Q: The target is 3-hydroxylacyl-ACP dehydratase from Rhodospirillales.

Target sequence: MDAPRTSIADLIPHAGAMVLLQEVLHWDATGVQCRTTSHLSLGNPLRRRDTLPAIAGVEYGAQAAAVHGALMGQSAAGYLVSVKDCRVDTKYLSDHQGALLVSAIRLMASNGALIYRIVIEEESVSAPHRSLLSGQITVMLDSNDTSIST

Starting minibinder: SEKEKEKFKKIRELRFKALKKIIKKIDDILDEDGYDDDAILKLDLLYIAALLAANGGASQKALEDLVKNFEEVFNELGLDTSVLDELKKVVKQ

In silico complex, binder last:
């Protein structure tokens, strides 16, 4: 599917610099691929001094999963519960001058839990994209708070 | 009720304050020499998790897991866990 007309900032609950993704490149029922250069921004809230640790890529992946959920019509907010099978191929995302391609592929949805495979790559014009981090994340959906009234 | 909303606002403020202290403590630890790459990776994970909880809000479960993970890593590395005490107090079991 083509990129949506709505910006990522409007699709997820994060605000300001916490919106780490900039552009949806492609999405369908199974997943999404986003693009961003926020790993290069000195204003990135996940930076510690001059560096953005590679493990921050898990949040990039979680935001991509949230974008996918929003595009699929999901109304419940989700939160990251766990990461497994994490492969880390770089120390710092901030070391990579190319844009990041952030993919989230939905593997399972059951009982308020969503499982995504995430892949963070450095975009390359002349060579295959370089994998920086991959893993499997579990996102739990909060109960629908629009109907919670006691 | 307005009274319940004010209580939740206060709890979030206390949690934010407690998380800021933890973030500062981890930042100070990461400035120290002598940690190998594995220790730095674990501390980086805690740092990112604490930042996320502080900036985006965290569920009760996420905060409970953060406290547990923080204790595990700090104990493994021989570090004082007292910085956690304030967060533990405001995180209901």
């Amino acid at each position: 599917m083509d990129a949506p007309r709505t910006s990522i900032a409007d699709l997820i609950p994060h605000a300001g610099a916490m919106v780490l993704l900039q552009e949806v490149l492609h999405w369908d029922a199974t997943g999404v691929q986003c693009r961003t250069t926020s790993h290069l921004s000195l204003g990135n809230p996940l930076r510690r001094r001059d560096t953005l640790p590679a493990i921050a890529g898990v949040e990039y992946g979680a935001q991509a999963a949230a974008v996918h959920g929003a595009l699929m019509g999901q109304s419940a907010a989700g939160y990251l519960v766990s990461v497994k099978d994490c492969r880390v191929d770089t120390k710092y995302l901030s070391d990579h001058q190319g844009a990041l391609l952030v993919s989230a592929i939905r593997l399972m949805a059951s009982n308020g839990a969503l499982i995504y495979r995430i892949v963070i790559e450095e975009e390359s014009v002349s060579a295959p994209h370089r994998s920086l981090l991959s893993g499997q994340i579990t996102v739990m959906l909060d109960s629908n708070d629009t109907s919670i009234s006691t | 009720s307005e009274k319940e909303k004010e209580k939740f606002k206060k709890i979030r403020e206390l949690r934010f304050k407690a998380l800021k202290k933890i973030i500062k403590k981890i930042d100070d630890i990461l400035d120290e020499d002598g940690y190998d790459d594995d220790a730095i990776l674990k501390l980086d994970l805690l740092y990112i998790a604490a930042l996320l909880a502080a900036n985006g809000g965290a569920s009760q479960k996420a905060l409970e897991d953060l406290v547990k993970n923080f204790e595990e890593v700090f104990n493994e590395l021989g570090l004082d866990t007292s910085v956690l005490d304030e967060l533990k107090k405001v995180v209901k079991q």

A: Every structure and outcome here is a computed prediction, and none is a laboratory measurement.

Q: What does the first candidate do with L45V, in the binder's second helix?

A: Predicted binding is improved. Valine rests against the target's I55 just as leucine does, so the contacts offer no clear reason. This becomes the template, the best design so far, which the next candidate builds on and is compared with.

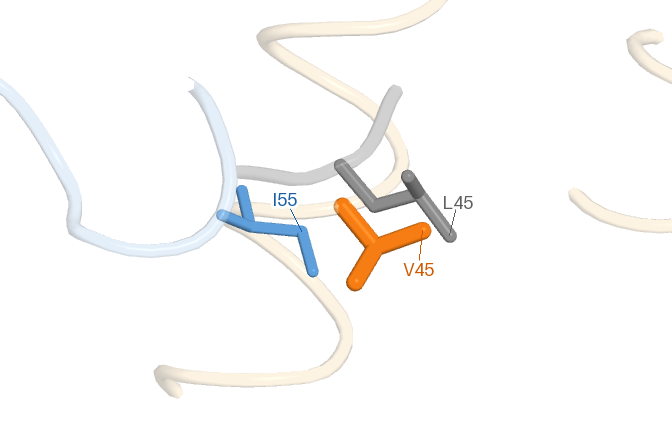
L45V beside target I55, with the old side chain gray, the new one orange and target residues blue. In every panel, a dashed line is a polar contact in that particular model; a bond that most other predictions lack is treated as absent in the text.

Q: What about V45Y and A49M in that helix, together with D65N in the third?

A: The modelled interaction gets stronger. Y45 keeps target I55 and extends to V83, M49 reaches target L80 where alanine had no steady partner, and N65 now grazes target V81 and S82. The binder repositions, its L41 meeting target I55 and V88 and its K61 meeting V81, while its I48 and L52 lose target I55 and L46, respectively.

Larger side chains plausibly cover more of this hydrophobic surface, though no single substitution can take the credit. All three enter the template.

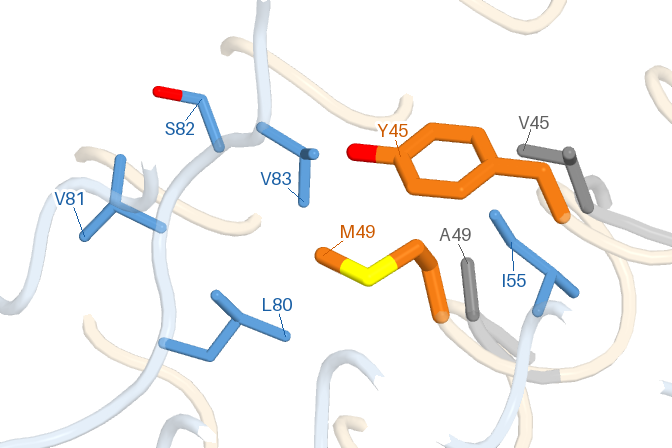
V45Y and A49M with target I55, L80, V81, S82 and V83.

Q: How does a candidate with D31Q, L52F and A54H fare?

A: The combination is predicted to be deleterious. In the first helix, D31 forms salt bridges with target R48 and R49, whereas neutral glutamine merely lies against R49. F52 adds target H14 and M18 to the existing E59 contact, H54 finds no steady partner, and the binder shifts. Lost charge pairing or crowding at 52 could be responsible, but the effects cannot be separated. The template stays.

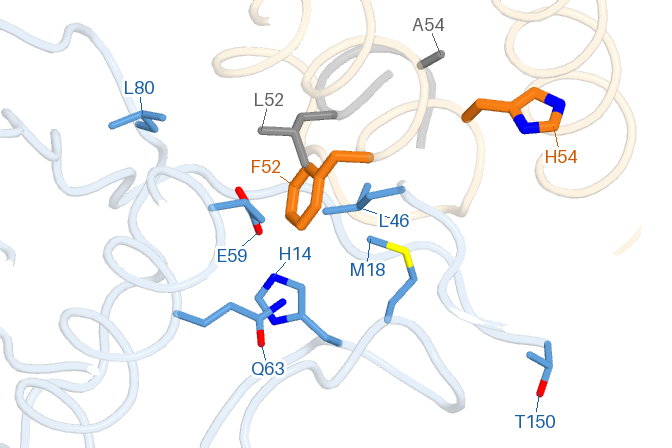
L52F and A54H among target residues including H14, M18, L46 and E59.

Q: And G56T, in the second helix?

A: It is expected to hurt, so glycine stays. Neither residue holds a steady target contact, though the binder moves and its K61 leaves target V81. Threonine may fit poorly where glycine allows tight packing or an unusual backbone shape, but the contacts do not settle it.

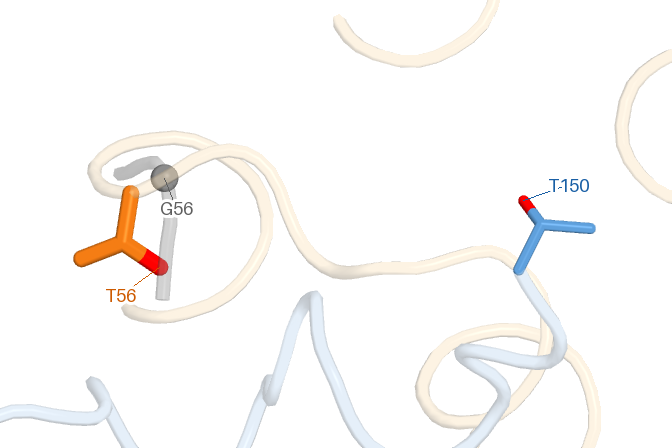
G56T with target T150.

Q: What happens with L51T, also in the second helix?

A: Predicted binding is essentially unchanged. Threonine still meets target L46, suggesting that this contact does not need a large hydrophobic side chain. The binder resettles, gaining contacts with target M18 and Y79 and giving up others with P53 and V81. The template keeps leucine.

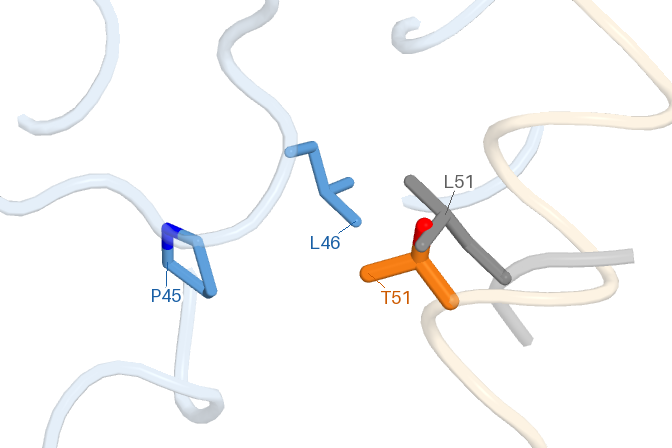
L51T next to target P45 and L46.

Q: What does N55E do, a turn further along?

A: The substitution is predicted to be neutral and is not kept. Neither asparagine nor glutamate engages the target steadily here, so the added charge has no evident partner.

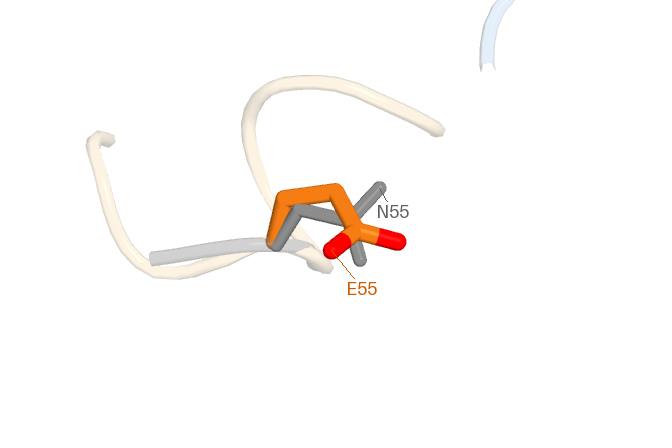
N55E, with no target residue close enough to be drawn.

Q: Suppose R12E and L30V in the first helix are combined with Y47V in the second?

A: The modelled interaction gets much weaker. Binder L30 and Y47 both lie against target R48. V47 still reaches it but V30 does not, and position 12 has no steady contact before or after. As the binder shifts, its D27 loses a backbone hydrogen bond with R48, its D31 loses the salt bridge to that arginine, and its D44 leaves target P53.

Shortening the side chains around R48 may loosen the whole arrangement, although the charge reversal at 12 could contribute. None is carried forward.

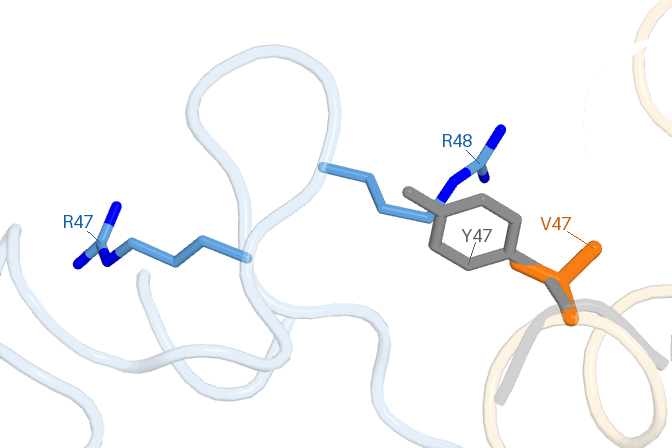
Y47V with target R47 and R48.

Q: How about F16W, L30M and L51R together?

A: Predicted binding is sharply reduced. Position 16, in the first helix, remains without a steady contact, and M30 preserves the contact with target R48. R51 trades packing against target L46 for hydrogen bonds to the backbone of target P45 and R47. The binder moves, losing contacts with target P53 and V81.

A positive charge may be unwelcome beside this arginine-rich loop, though the other substitutions could share the blame. Gaining hydrogen bonds does not guarantee a better design, and the template stands.

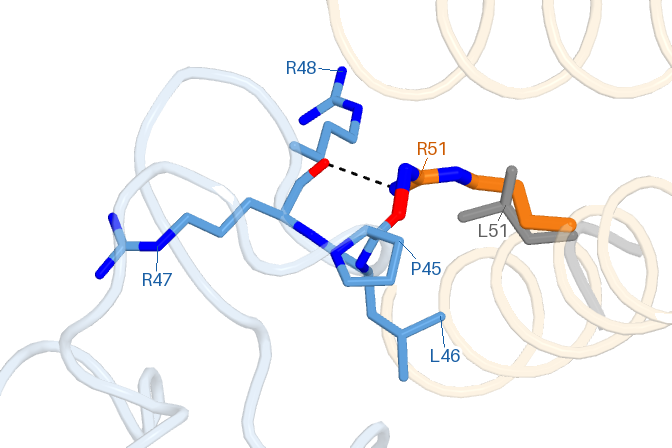
L51R beside target P45, L46, R47 and R48.

Q: What is the outcome of I48L, in the middle of the second helix?

A: It is predicted to be harmless, though no better. Isoleucine sits against target P53 and A56, while leucine keeps A56 and exchanges P53 for L46 and I55. This nonpolar patch seems to accept either shape. The template retains isoleucine.

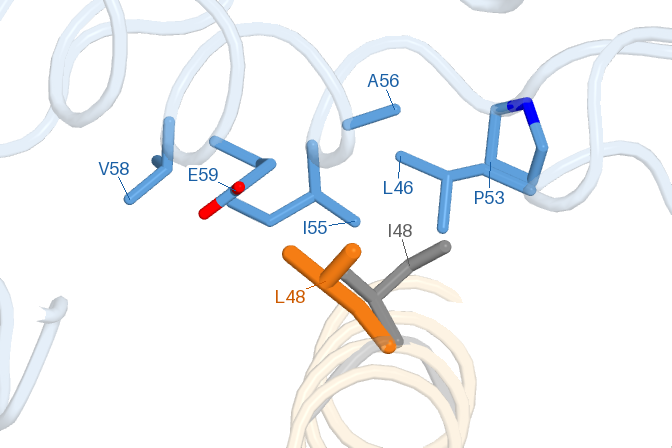
I48L among target L46, P53, I55, A56, V58 and E59.

Q: And R12K, in the first helix?

A: The modelled interaction is about as strong as before. Arginine has no steady partner in this template, and lysine, with the same charge, only brushes T150 at the target's end. Binder I48 also picks up target I55, without evident benefit. R12 remains.

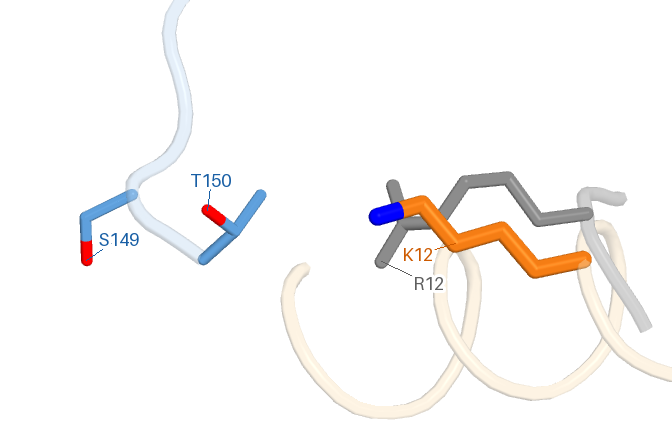
R12K near target S149 and T150.

Q: What does the candidate with I48K give?

A: This is predicted to be strongly deleterious. Where isoleucine nestles against target P53 and A56, the lysine variant cannot be placed reliably on the target, so its contacts are unknown. Since leucine is tolerated, the likely problem is burying a charge in a hydrophobic patch. The substitution is dropped.

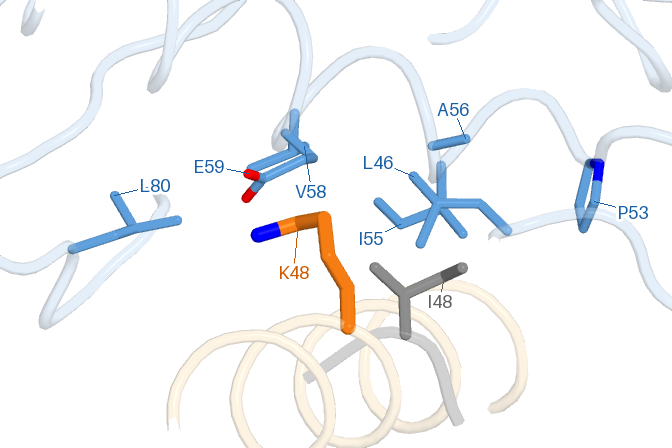
I48K with target residues including L46, P53, I55 and A56.

Q: What about F8L, near the start of the first helix?

A: Predicted binding stays about level. Phenylalanine skims target S147 and leucine skims I148, while binder I48 adds target I55. Such light contact with the target's tail seems not to need an aromatic ring. The template is left as it is.

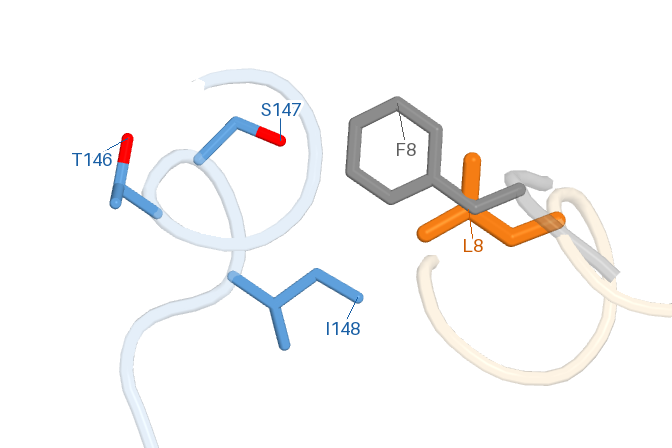
F8L alongside target T146, S147 and I148.

Q: How does N55D compare with the template?

A: It is expected neither to help nor to hurt. Aspartate makes a faint contact with target M18, where asparagine has no steady one. As with glutamate, a negative charge seems tolerated without being useful, and N55 stays.

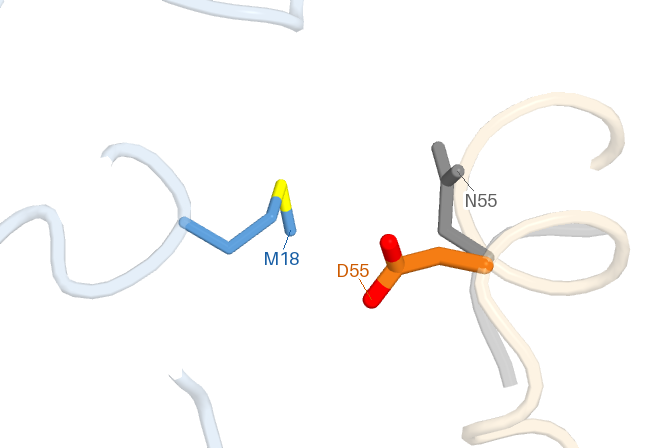
N55D near target M18.

Q: What comes of L52I, in the second helix?

A: The prediction is neutral. Isoleucine lies against target E59 as leucine does, consistent with their similar size and chemistry. Binder N55 and S59 gain target M18 and Y79, respectively, and binder A62 loses V81. The substitution is not adopted.

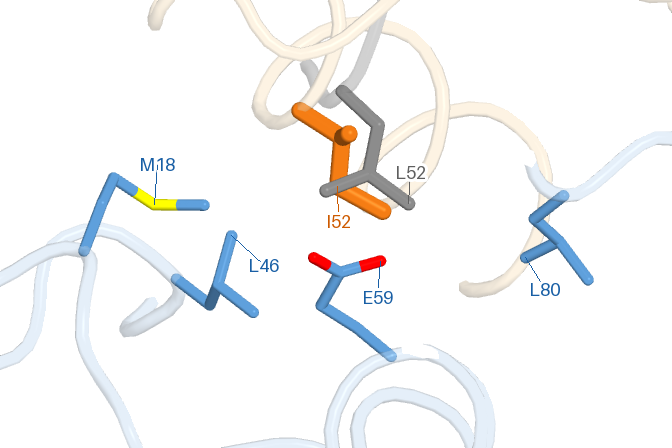
L52I with target M18, L46, E59 and L80.

Q: And K61E, in the third helix?

A: Predicted binding is roughly unchanged. Lysine rests on target V81 and M140, whereas glutamate has no steady contact. Those lysine contacts therefore appear dispensable, although the template keeps K61.

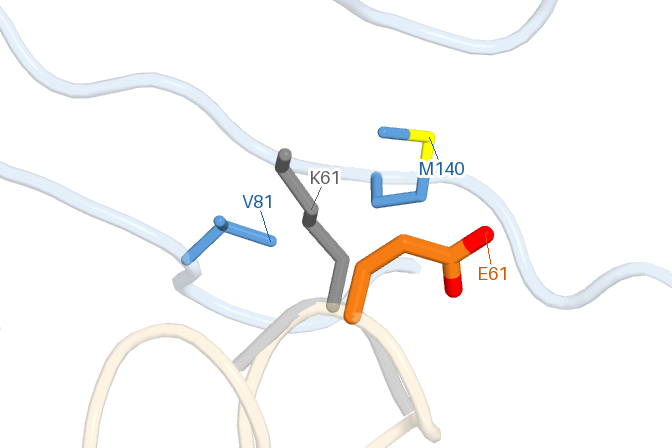
K61E beside target V81 and M140.

Q: What is predicted for L52A?

A: It is expected to help. Alanine still contacts target E59, and the binder settles differently: its N55 meets target M18 and P45, its K61 meets Y79, and its K61 and A62 leave V81.

Less bulk beside the charged E59 may allow a better fit. That inference agrees with isoleucine being neutral and phenylalanine appearing in a candidate predicted to be weaker. A52 joins the template.

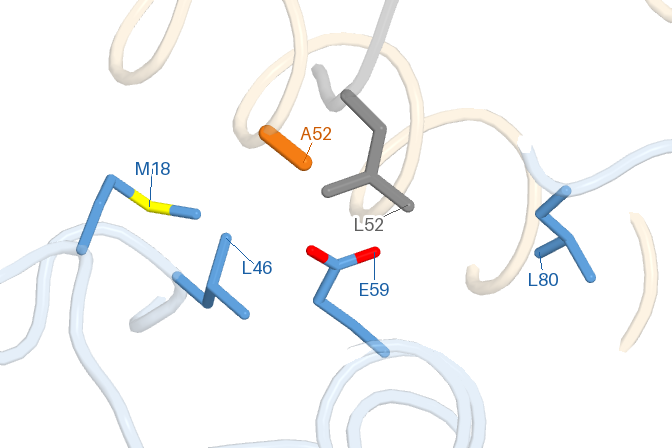
L52A with target M18, L46, E59 and L80.

Q: What does L41I do, early in the second helix?

A: The modelled interaction hardly changes. Leucine leans on target I55 and isoleucine only just reaches it, so close packing here seems to matter little. Leucine is retained.

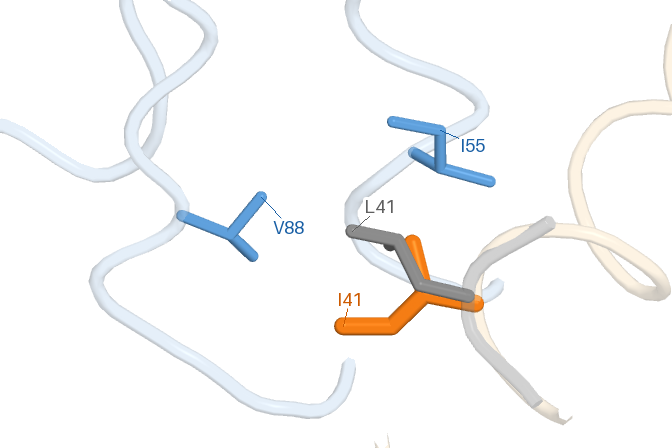
L41I near target I55 and V88.

Q: How does Y47D fare?

A: It is predicted to be very harmful. Tyrosine lies along target R48, but the aspartate variant has no dependable placement on the target. Although a negative charge might seem a good match for arginine, the ring probably supplies a broad packing surface that a short carboxylate cannot. That also fits the large predicted loss in the candidate containing Y47V. Tyrosine stays.

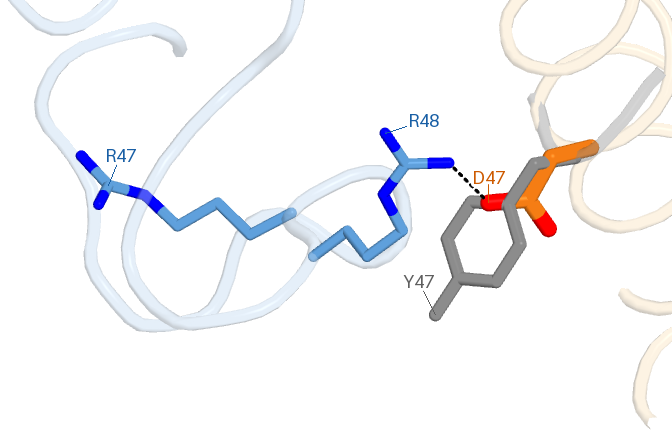
Y47D with target R47 and R48.

Q: Which design is best overall?

A: It is the template carrying L45Y, A49M, L52A and D65N relative to the start. Its predicted binding is greatly improved, and its interface is modelled with confidence.

Final sequence: SEKEKEKFKKIRELRFKALKKIIKKIDDILDEDGYDDDAILKLDYLYIMALAAANGGASQKALENLVKNFEEVFNELGLDTSVLDELKKVVKQ

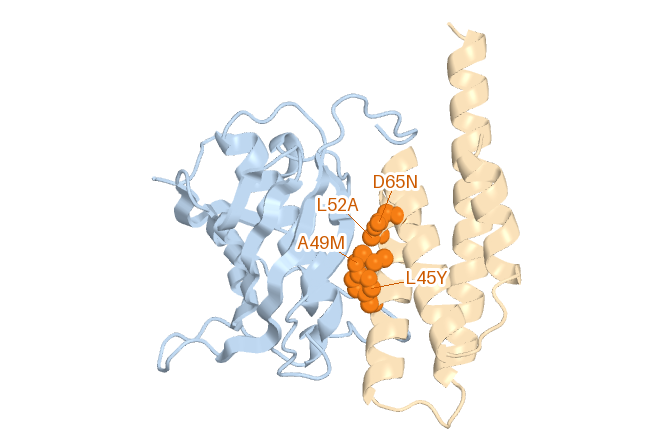
The final complex, with the target pale blue, the binder pale orange and side chains that differ from the start as orange spheres.

Q: What does this target want from a binder?

A: The predictions favor surrounding the target's R48 with both charge and packing. Binder D27 and D31 form salt bridges with R48 and R49, while L30 and Y47 lie against R48. Of these positions, only 47 is tested alone, and the result supports keeping its ring.

Along the second helix, they favor isoleucine or leucine at 48 for the patch around target L46, P53 and A56, a small alanine at 52 opposite E59, and glycine over threonine at 56. Binder Y45, against target I55 and V83, and M49, against L80, are favored as a group with N65, which in the final model hydrogen-bonds to the backbone of target L80 and V81. Binder positions 8, 12, 41, 51, 55 and 61 tolerate the single substitutions tried.

The predictions argue most clearly against lysine at 48 and aspartate at 47. Less certainly, because they come only in combinations, they also disfavor neutralizing D31, shortening L30, adding bulk at 52 and placing arginine at 51 beside the target's positively charged loop.